The target is the energy transducer TonB from Tenacibaculum.

Target sequence: MKNIIRRVFILSLLFLTFSISSQNSKEVEIVDETVPFKFLEEVPVFPGCIGSKAEKKACLNKSMQLHIVKYFNIELAENLDLDPGKKRIYIQFKIDKKGLIEDVNVTAPHAKLKEESIRVIKLLPAMIPGKQKGVPVRVAYTLPITFKVKGKKRKNR

Starting binder sequence: EFYMYFPIVSAEEYKNMSEEERKKLIKEFLEVAEKSGKKGKVRPEKDEDGNPYLLLRRVNPKKEQ

This is the structural model for those sequences.
Amino acid sequence: MKNIIRRVFILSLLFLTFSISSQNSKEVEIVDETVPFKFLEEVPVFPGCIGSKAEKKACLNKSMQLHIVKYFNIELAENLDLDPGKKRIYIQFKIDKKGLIEDVNVTAPHAKLKEESIRVIKLLPAMIPGKQKGVPVRVAYTLPITFKVKGKKRKNR
Amino acid sequence: EFYMYFPIVSAEEYKNMSEEERKKLIKEFLEVAEKSGKKGKVRPEKDEDGNPYLLLRRVNPKKEQ
Repeated sequence: MKNIIRRVFILSLLFLTFSISSQNSKEVEIVDETVPFKFLEEVPVFPGCIGSKAEKKACLNKSMQLHIVKYFNIELAENLDLDPGKKRIYIQFKIDKKGLIEDVNVTAPHAKLKEESIRVIKLLPAMIPGKQKGVPVRVAYTLPITFKVKGKKRKNR
Repeated sequence: EFYMYFPIVSAEEYKNMSEEERKKLIKEFLEVAEKSGKKGKVRPEKDEDGNPYLLLRRVNPKKEQ
């Protein structure tokens, strides 16, 4: 009888402290949420980008376009027998809390263009991670590539 | 023929630049394109909405016959 009452009383005290501890659970939840680029307070910083938050955002977007210009091997498209017309590649990826590339997904009109797009995105340098309310967060980025196939089917002579 | 479109910046960002800033930006993109070893002719253009881009015109180097 006495031992049961003591155990119930101790359990009651533990529940009170447990309730106080539940207020601390917030601190352990550094959430692995992906923030859409549109809502991001501080964009990832591409190497060499300096200035205000707005200047760093413009510089990131410019640097992404320069990266495509530099590395994308357009010659791959010439040998794919694509139908004439405008073609689009959509590259979706994330920049993680360490500023590294992850979760690359590509929509392309041909598997070889998808492979080339993945290769090119994986060449991106490490960045300073994006931040939301001063905290590094995973950031989603979408990079479109447009090209046009003009002309007719080639004859092999 | 093969055309690739390399966007540079939005029309809104571009129109807010001075003419000197625009020339510098275009030169930077042209230099990167040329140093990248791409085959074809590269020139700056604008679309109907004023968005600047590089146009790479790739004339397929046919097998010399």

All structures and binding changes here are computed predictions, not measurements.

What happens to binding when the binder carries E1Y, M4I and P7Y? In the starting design, Glu1 pairs backbone to backbone with the target's Lys150, Met4 lies against its Phe72, Ile74 and Phe147, and Pro7 meets its Gln65.

Predicted binding deteriorates. Tyr7 now makes the backbone bond to the target's Thr146, while binder Tyr3 and Tyr5 pair with Lys150 and Lys148. The strand seems to have slipped by two residues into a poorer fit, and Ile4 misses the target's Phe72.

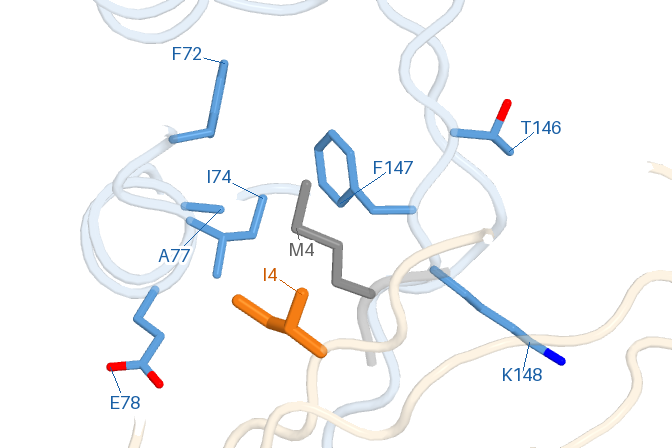
M4I near target Phe72, Ile74 and Phe147, with the old side chain gray, the new one orange and target residues blue. Throughout, dashed lines are the polar contacts of just the one model drawn; some don't hold up in repeat predictions, and the text doesn't count them.

Would F2K, F6M and L56R help or hurt? Binder Phe2 nestles among the target's Ile74, Ala77, Glu78 and Val149, Phe6 touches its Val69, and Leu56 its Ile74.

They hurt badly in the prediction. Met6 finds nonpolar partners and Arg56 forms a salt bridge with the target's Glu75, but Lys2 only grazes Glu78. Vacating that largely hydrophobic patch probably costs more than the new contacts repay.

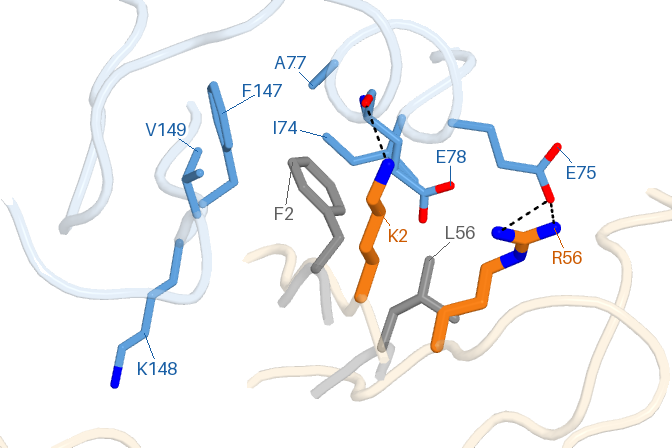
F2K and L56R near target Ile74, Glu75, Ala77 and Glu78.

Is a variant with F2E, F29G and K38F a better binder than the incumbent? Besides Phe2, it replaces Phe29, which covers the target's Lys62, Gln65, Leu66 and Val69, and Lys38, which hydrogen-bonds to the backbone of its Val69 and Phe72.

No, it is predicted to be far poorer, and the model cannot place it reliably. Losing two aromatic anchors and a hydrogen-bond donor together is a plausible cause.

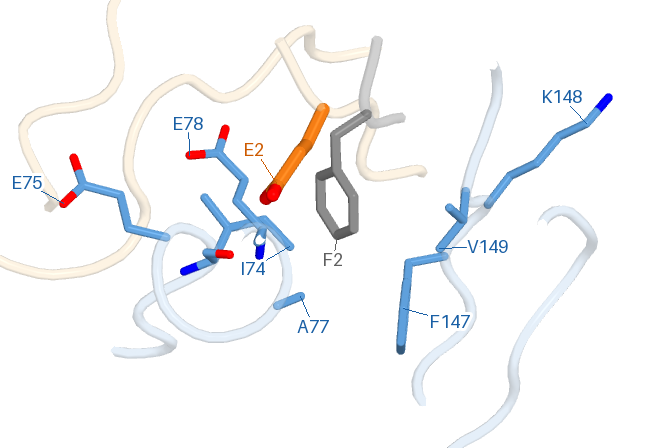
F2E, with the variant laid onto the earlier design's pose, near target Ile74, Ala77, Glu78 and Val149.

How does binding respond to Y3W and F29Y? Binder Tyr3 makes a backbone bond to the target's Lys148 and leans on its Lys150, while Phe29 covers the helix around its Leu66.

It probably deteriorates. Tyr29 keeps the same partners, but Trp3 loses the backbone bond, so weaker strand pairing may be responsible.

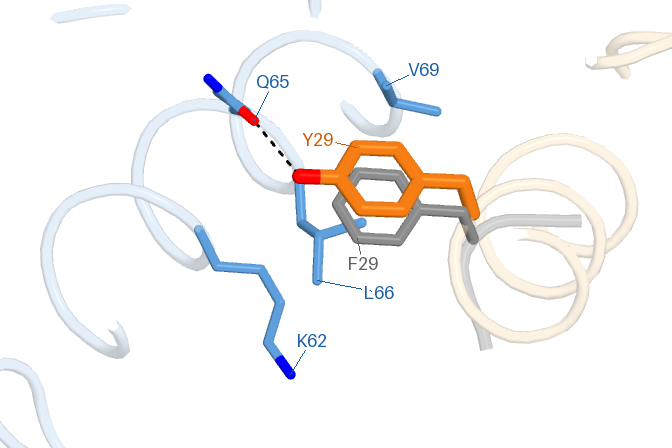
F29Y beside target Lys62, Gln65, Leu66 and Val69.

Do F2G and R58K help or hurt? Binder Phe2 fills the patch by the target's Ile74, and Arg58 forms salt bridges with its Glu75 and Glu78.

They are predicted to hurt. Lys58 touches Glu75 but makes neither bridge, and Gly2 has no side chain to bury. The emptied patch is a likely cause, though the two substitutions are not separated.

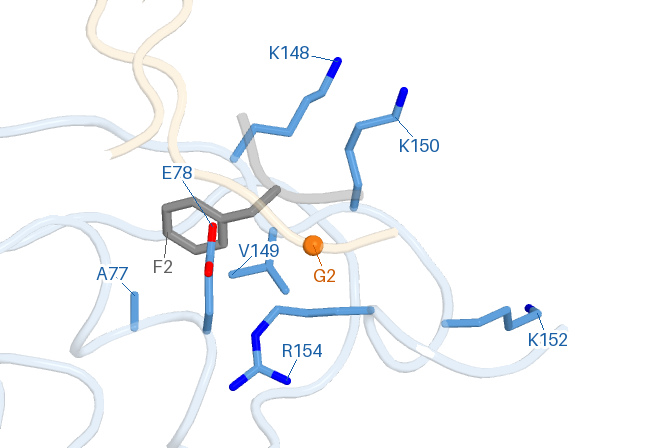
F2G near target Ala77, Glu78, Val149 and Lys150.

Does the binder do better with F6I, F29Y and R58A? Its Phe6 and Phe29 both touch the target's Val69, and Arg58 bridges to the target's Glu75 and Glu78.

No, the two designs are predicted to be on par, so the incumbent stays. Ile6 adds the target's Gln65, Tyr29 lets go of Val69, and Ala58 cannot form salt bridges. Those bridges appear dispensable, unless the other changes compensate.

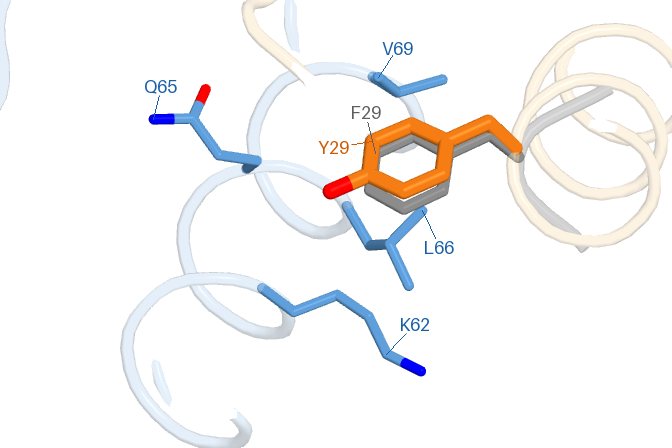
F29Y beside target Lys62, Gln65 and Leu66.

What happens with F6L, A33L and S36R? Binder Phe6 touches the target's Val69, Ala33 only brushes it, and Ser36 rests against the target's Lys70.

Binding probably weakens. Both leucines contact Val69, and Arg36 hydrogen-bonds to the target backbone at Val69, Lys70 and Phe72. Binder Lys38, however, gives up its own bonds there and turns to the target's Glu75. Arginine may simply displace a well-placed neighbor.

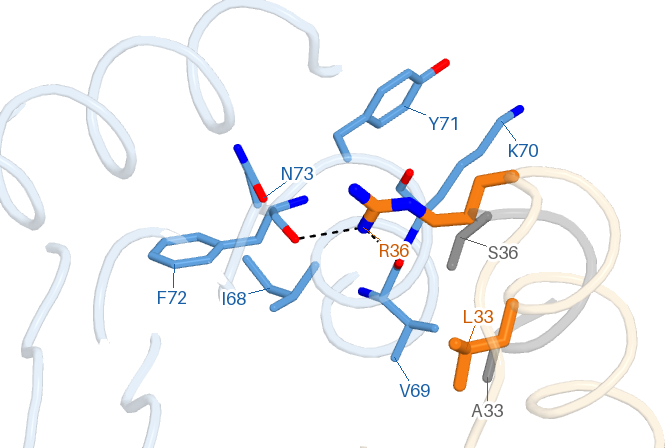
S36R and A33L near target Val69, Lys70 and Phe72.

Would E1N, F6N and S36R help or hurt? Binder Glu1 pairs with the target's Lys150, Phe6 touches its Val69, and Ser36 its Lys70.

They hurt, by the model's estimate. Asn1 keeps the pairing, but polar Asn6 hardly engages the nonpolar surface. With Arg36 bonded to the backbone of Lys70, binder Lys38 again loses its backbone bonds, and either loss could matter.

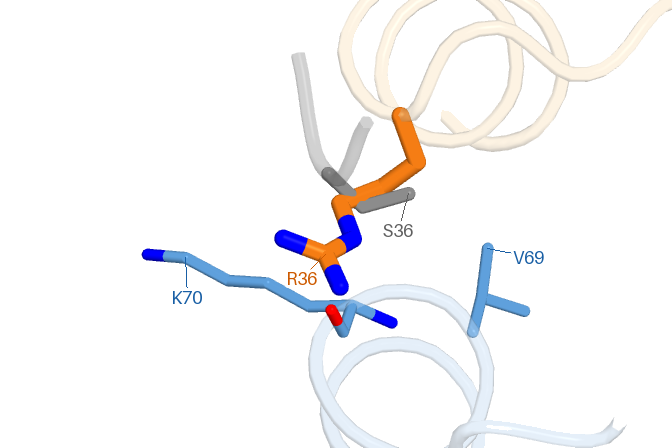
S36R beside target Val69 and Lys70.

Do F2L, Y3F and I8V make a better binder? Its Phe2 occupies the target's Ile74 patch, Tyr3 contacts the target's Lys148 and Lys150, and Ile8 just skims the target's Gln65.

No, a poorer one is predicted. Leu2 trades Val149 for Phe147, Phe3 keeps its backbone bond but leaves Lys150, and Val8 has no lasting contact. These small losses may add up, but none stands out.

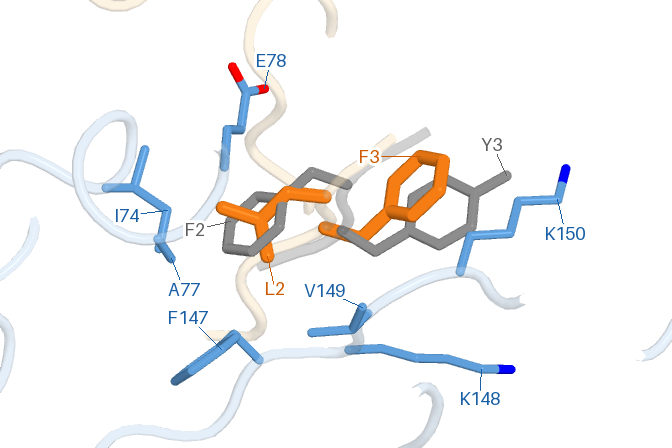
F2L and Y3F near target Ile74, Phe147, Val149 and Lys150.

What becomes of binding with P7L, S36A and R58A? Binder Pro7 meets the target's Gln65, Ser36 its Lys70, and Arg58 its Glu75 and Glu78.

It probably improves, and this variant becomes the incumbent, carrying all three substitutions forward. Leu7 makes a backbone hydrogen bond to Gln65, perhaps because it has the amide hydrogen that proline lacks. Ala36, a good helix former, still touches Lys70. Ala58 gives up the salt bridges, while binder Lys38 and Leu56 gain contacts with the target's Ile74 and Val69, respectively. The credit cannot be divided.

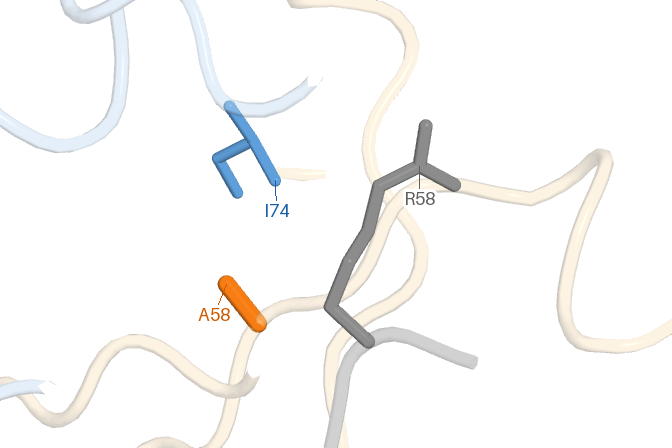
R58A, with the old binder laid onto the new pose, beside target Ile74.

Would Y5E and F29D help or hurt? Binder Tyr5 pairs with the backbone of the target's Thr146 and lies along its Phe147 and Lys148, while Phe29 covers its Lys62, Gln65 and Leu66.

The prediction is that they hurt greatly, with no dependable placement of the binder. Despite the nearby target lysines, small acidic side chains probably cannot replace the broad surfaces of two rings.

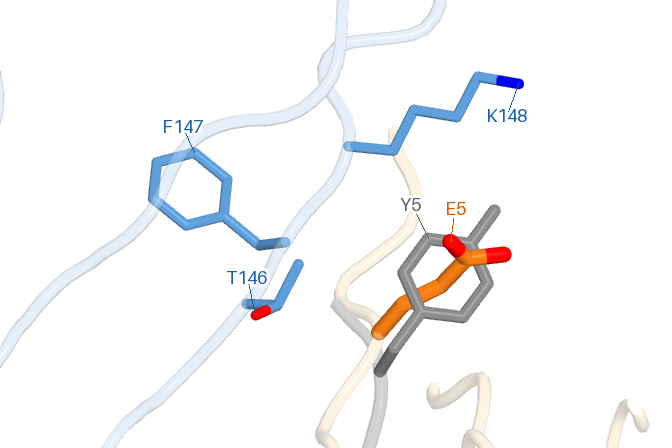
Y5E near target Thr146, Phe147 and Lys148.

Does a variant with Y5L and A36V beat the incumbent? Binder Tyr5 runs along the target's strand from Thr146 to Lys148, and Ala36 touches its Lys70.

No, its predicted binding is much poorer. Val36 keeps its contact, but Leu5 loses the backbone bond to Thr146, and binder Leu7 loses its bond to Gln65. The strand may have loosened, and valine is also less suited to a helix.

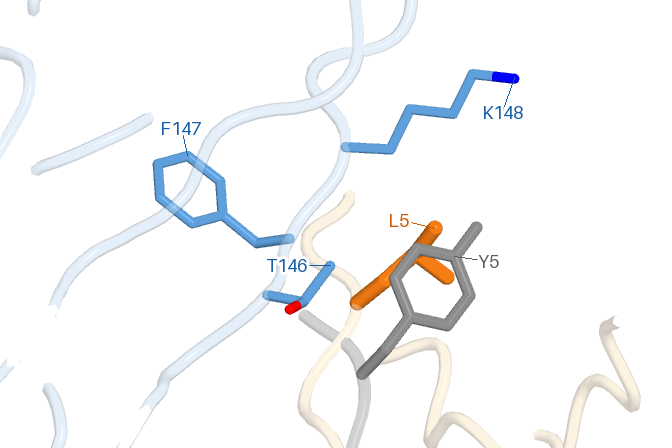
Y5L near target Thr146, Phe147 and Lys148.

What do Y3I and A36R do to binding? Binder Tyr3 contacts the target's Lys148 and Lys150, and Ala36 its Lys70.

Binding is expected to deteriorate. Ile3 preserves the strand pairing, and Arg36 bonds to the backbone of Lys70. As in the earlier Arg36 variants, binder Lys38 loses its bond to the target's Val69, which casts suspicion on the arginine.

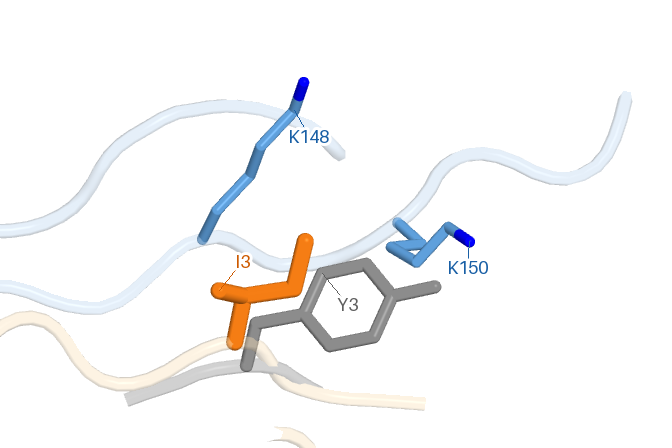
Y3I beside target Lys148 and Lys150.

Are E1S and F2I a help or a hindrance? Binder Glu1 pairs with and leans on the target's Lys150, and Phe2 now contacts its Ile74, Ala77, Glu78, Phe147 and Val149.

They are predicted to help, and both pass into the new incumbent. Ser1 keeps the backbone bond and Ile2 keeps the same partners. Binder Met4 regains the target's Phe147, though Tyr5 loses its side-chain contacts. The contacts do not clearly explain the gain, but isoleucine's preference for strands may contribute.

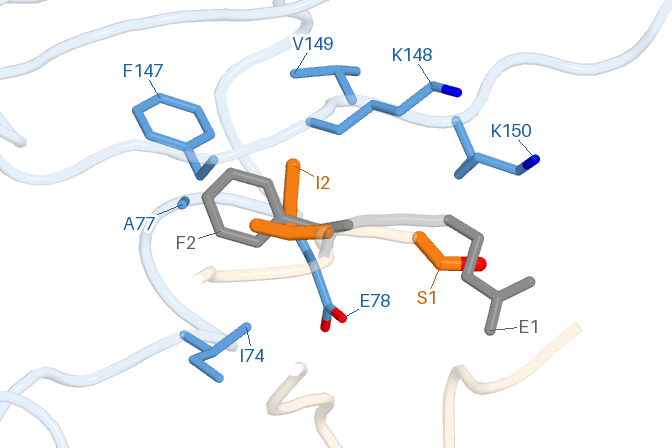
F2I and E1S near target Ile74, Phe147, Val149 and Lys150.

Is the binder better with F6I and V59G? Its Phe6 lies on the target's Ile68 and Val69, and Val59 only grazes the target's Ile74.

No, predicted binding is about equal, and the incumbent stays. Ile6 holds both partners and adds Gln65, while Gly59 remains peripheral. Binder Met4 gains contacts, but Ser1 and Tyr3 lose their backbone bonds, so the changes may cancel.

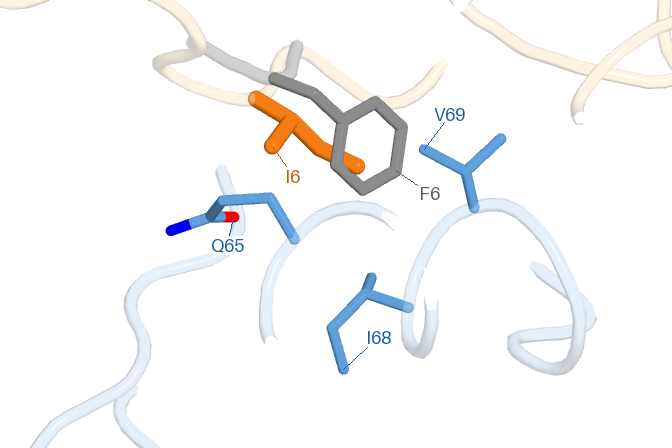
F6I beside target Gln65, Ile68 and Val69.

How does binding change with S10T and L56I? Binder Ser10 has no persistent target contact, and Leu56 touches the target's Val69.

It probably deteriorates sharply. Neither new residue holds on to the target, and binder Met4, Leu7 and Lys38 each lose a contact. Isoleucine branches closer to the backbone than leucine does, which may disturb the packing around position 56.

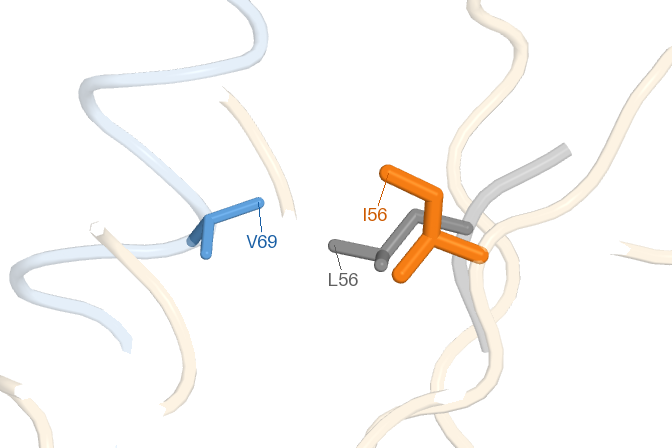
L56I near target Val69.

Would F6I and K38Y help or hurt? Binder Phe6 touches the target's Ile68 and Val69, and Lys38 bonds to the backbone of its Val69 and Phe72 while resting on Ile74.

Neither, really, in the prediction, so the incumbent is kept. Ile6 again adds Gln65, and Tyr38 bonds to the backbone of Phe72 and Ile74. Its hydroxyl apparently can stand in for lysine as a donor.

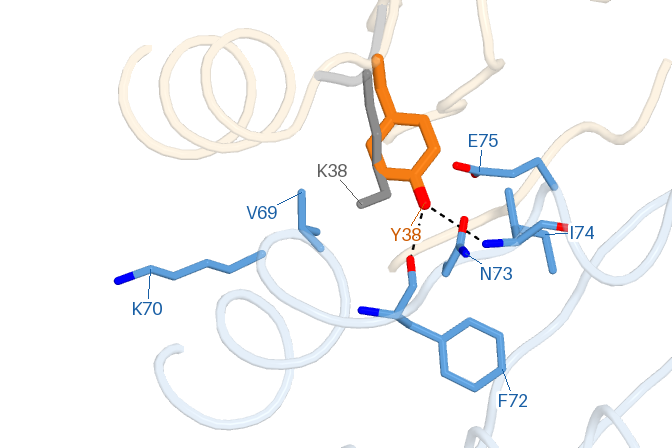
K38Y near target Val69, Phe72 and Ile74.

Do L56I and V59G give a better binder? Its Leu56 touches the target's Val69, and Val59 is at the fringe of the target's Ile74.

No, the variant is predicted to be far poorer. Ile56 again loses contact, and binder Asn60 and Lys63 let go of the target's Glu78. Since V59G was tolerated alongside F6I, and L56I appears in two large declines, L56I is the likelier cause.

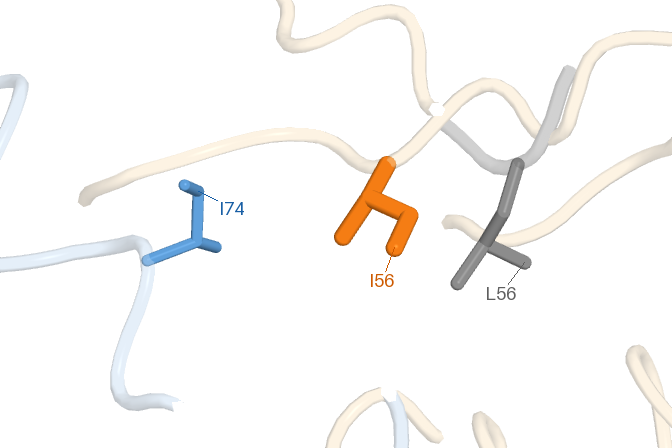
L56I, with the old binder laid onto the new pose, near target Ile74.

The best design overall carries E1S, F2I, P7L, S36A and R58A. It is predicted to bind far better than the start, with a confidently modelled interface.

Final binder sequence: SIYMYFLIVSAEEYKNMSEEERKKLIKEFLEVAEKAGKKGKVRPEKDEDGNPYLLLRAVNPKKEQ

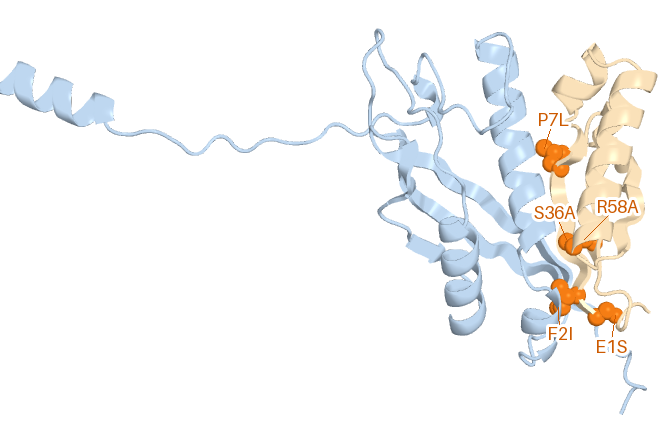
The whole final complex, with the target pale blue, the binder pale orange and side chains that differ from the start as orange spheres.

What, then, does this target want from a binder? The predictions favor a strand whose positions 1, 3 and 5 pair with the backbone of the target's Lys150, Lys148 and Thr146, with tyrosine retained at 3 and 5. The intervening side chains should be hydrophobic: isoleucine at 2 and methionine at 4 against the target's Ile74 and Phe147, and phenylalanine or isoleucine at 6 against its Ile68 and Val69. Leucine at 7 offers a backbone bond to the target's Gln65.

Along the target's helix, the favored designs keep binder Glu28 bridging to Lys62, an aromatic ring at 29 and valine at 32 over Leu66, and a small residue at 36. They also have a hydrogen-bond donor at 38, lysine or tyrosine, and leucine at 56. Salt bridges from position 58 appear unnecessary.

The predictions argue against charge or glycine at binder positions 2 and 29, glutamate or leucine at 5, arginine at 36 and isoleucine at 56, although each was tried only alongside other substitutions.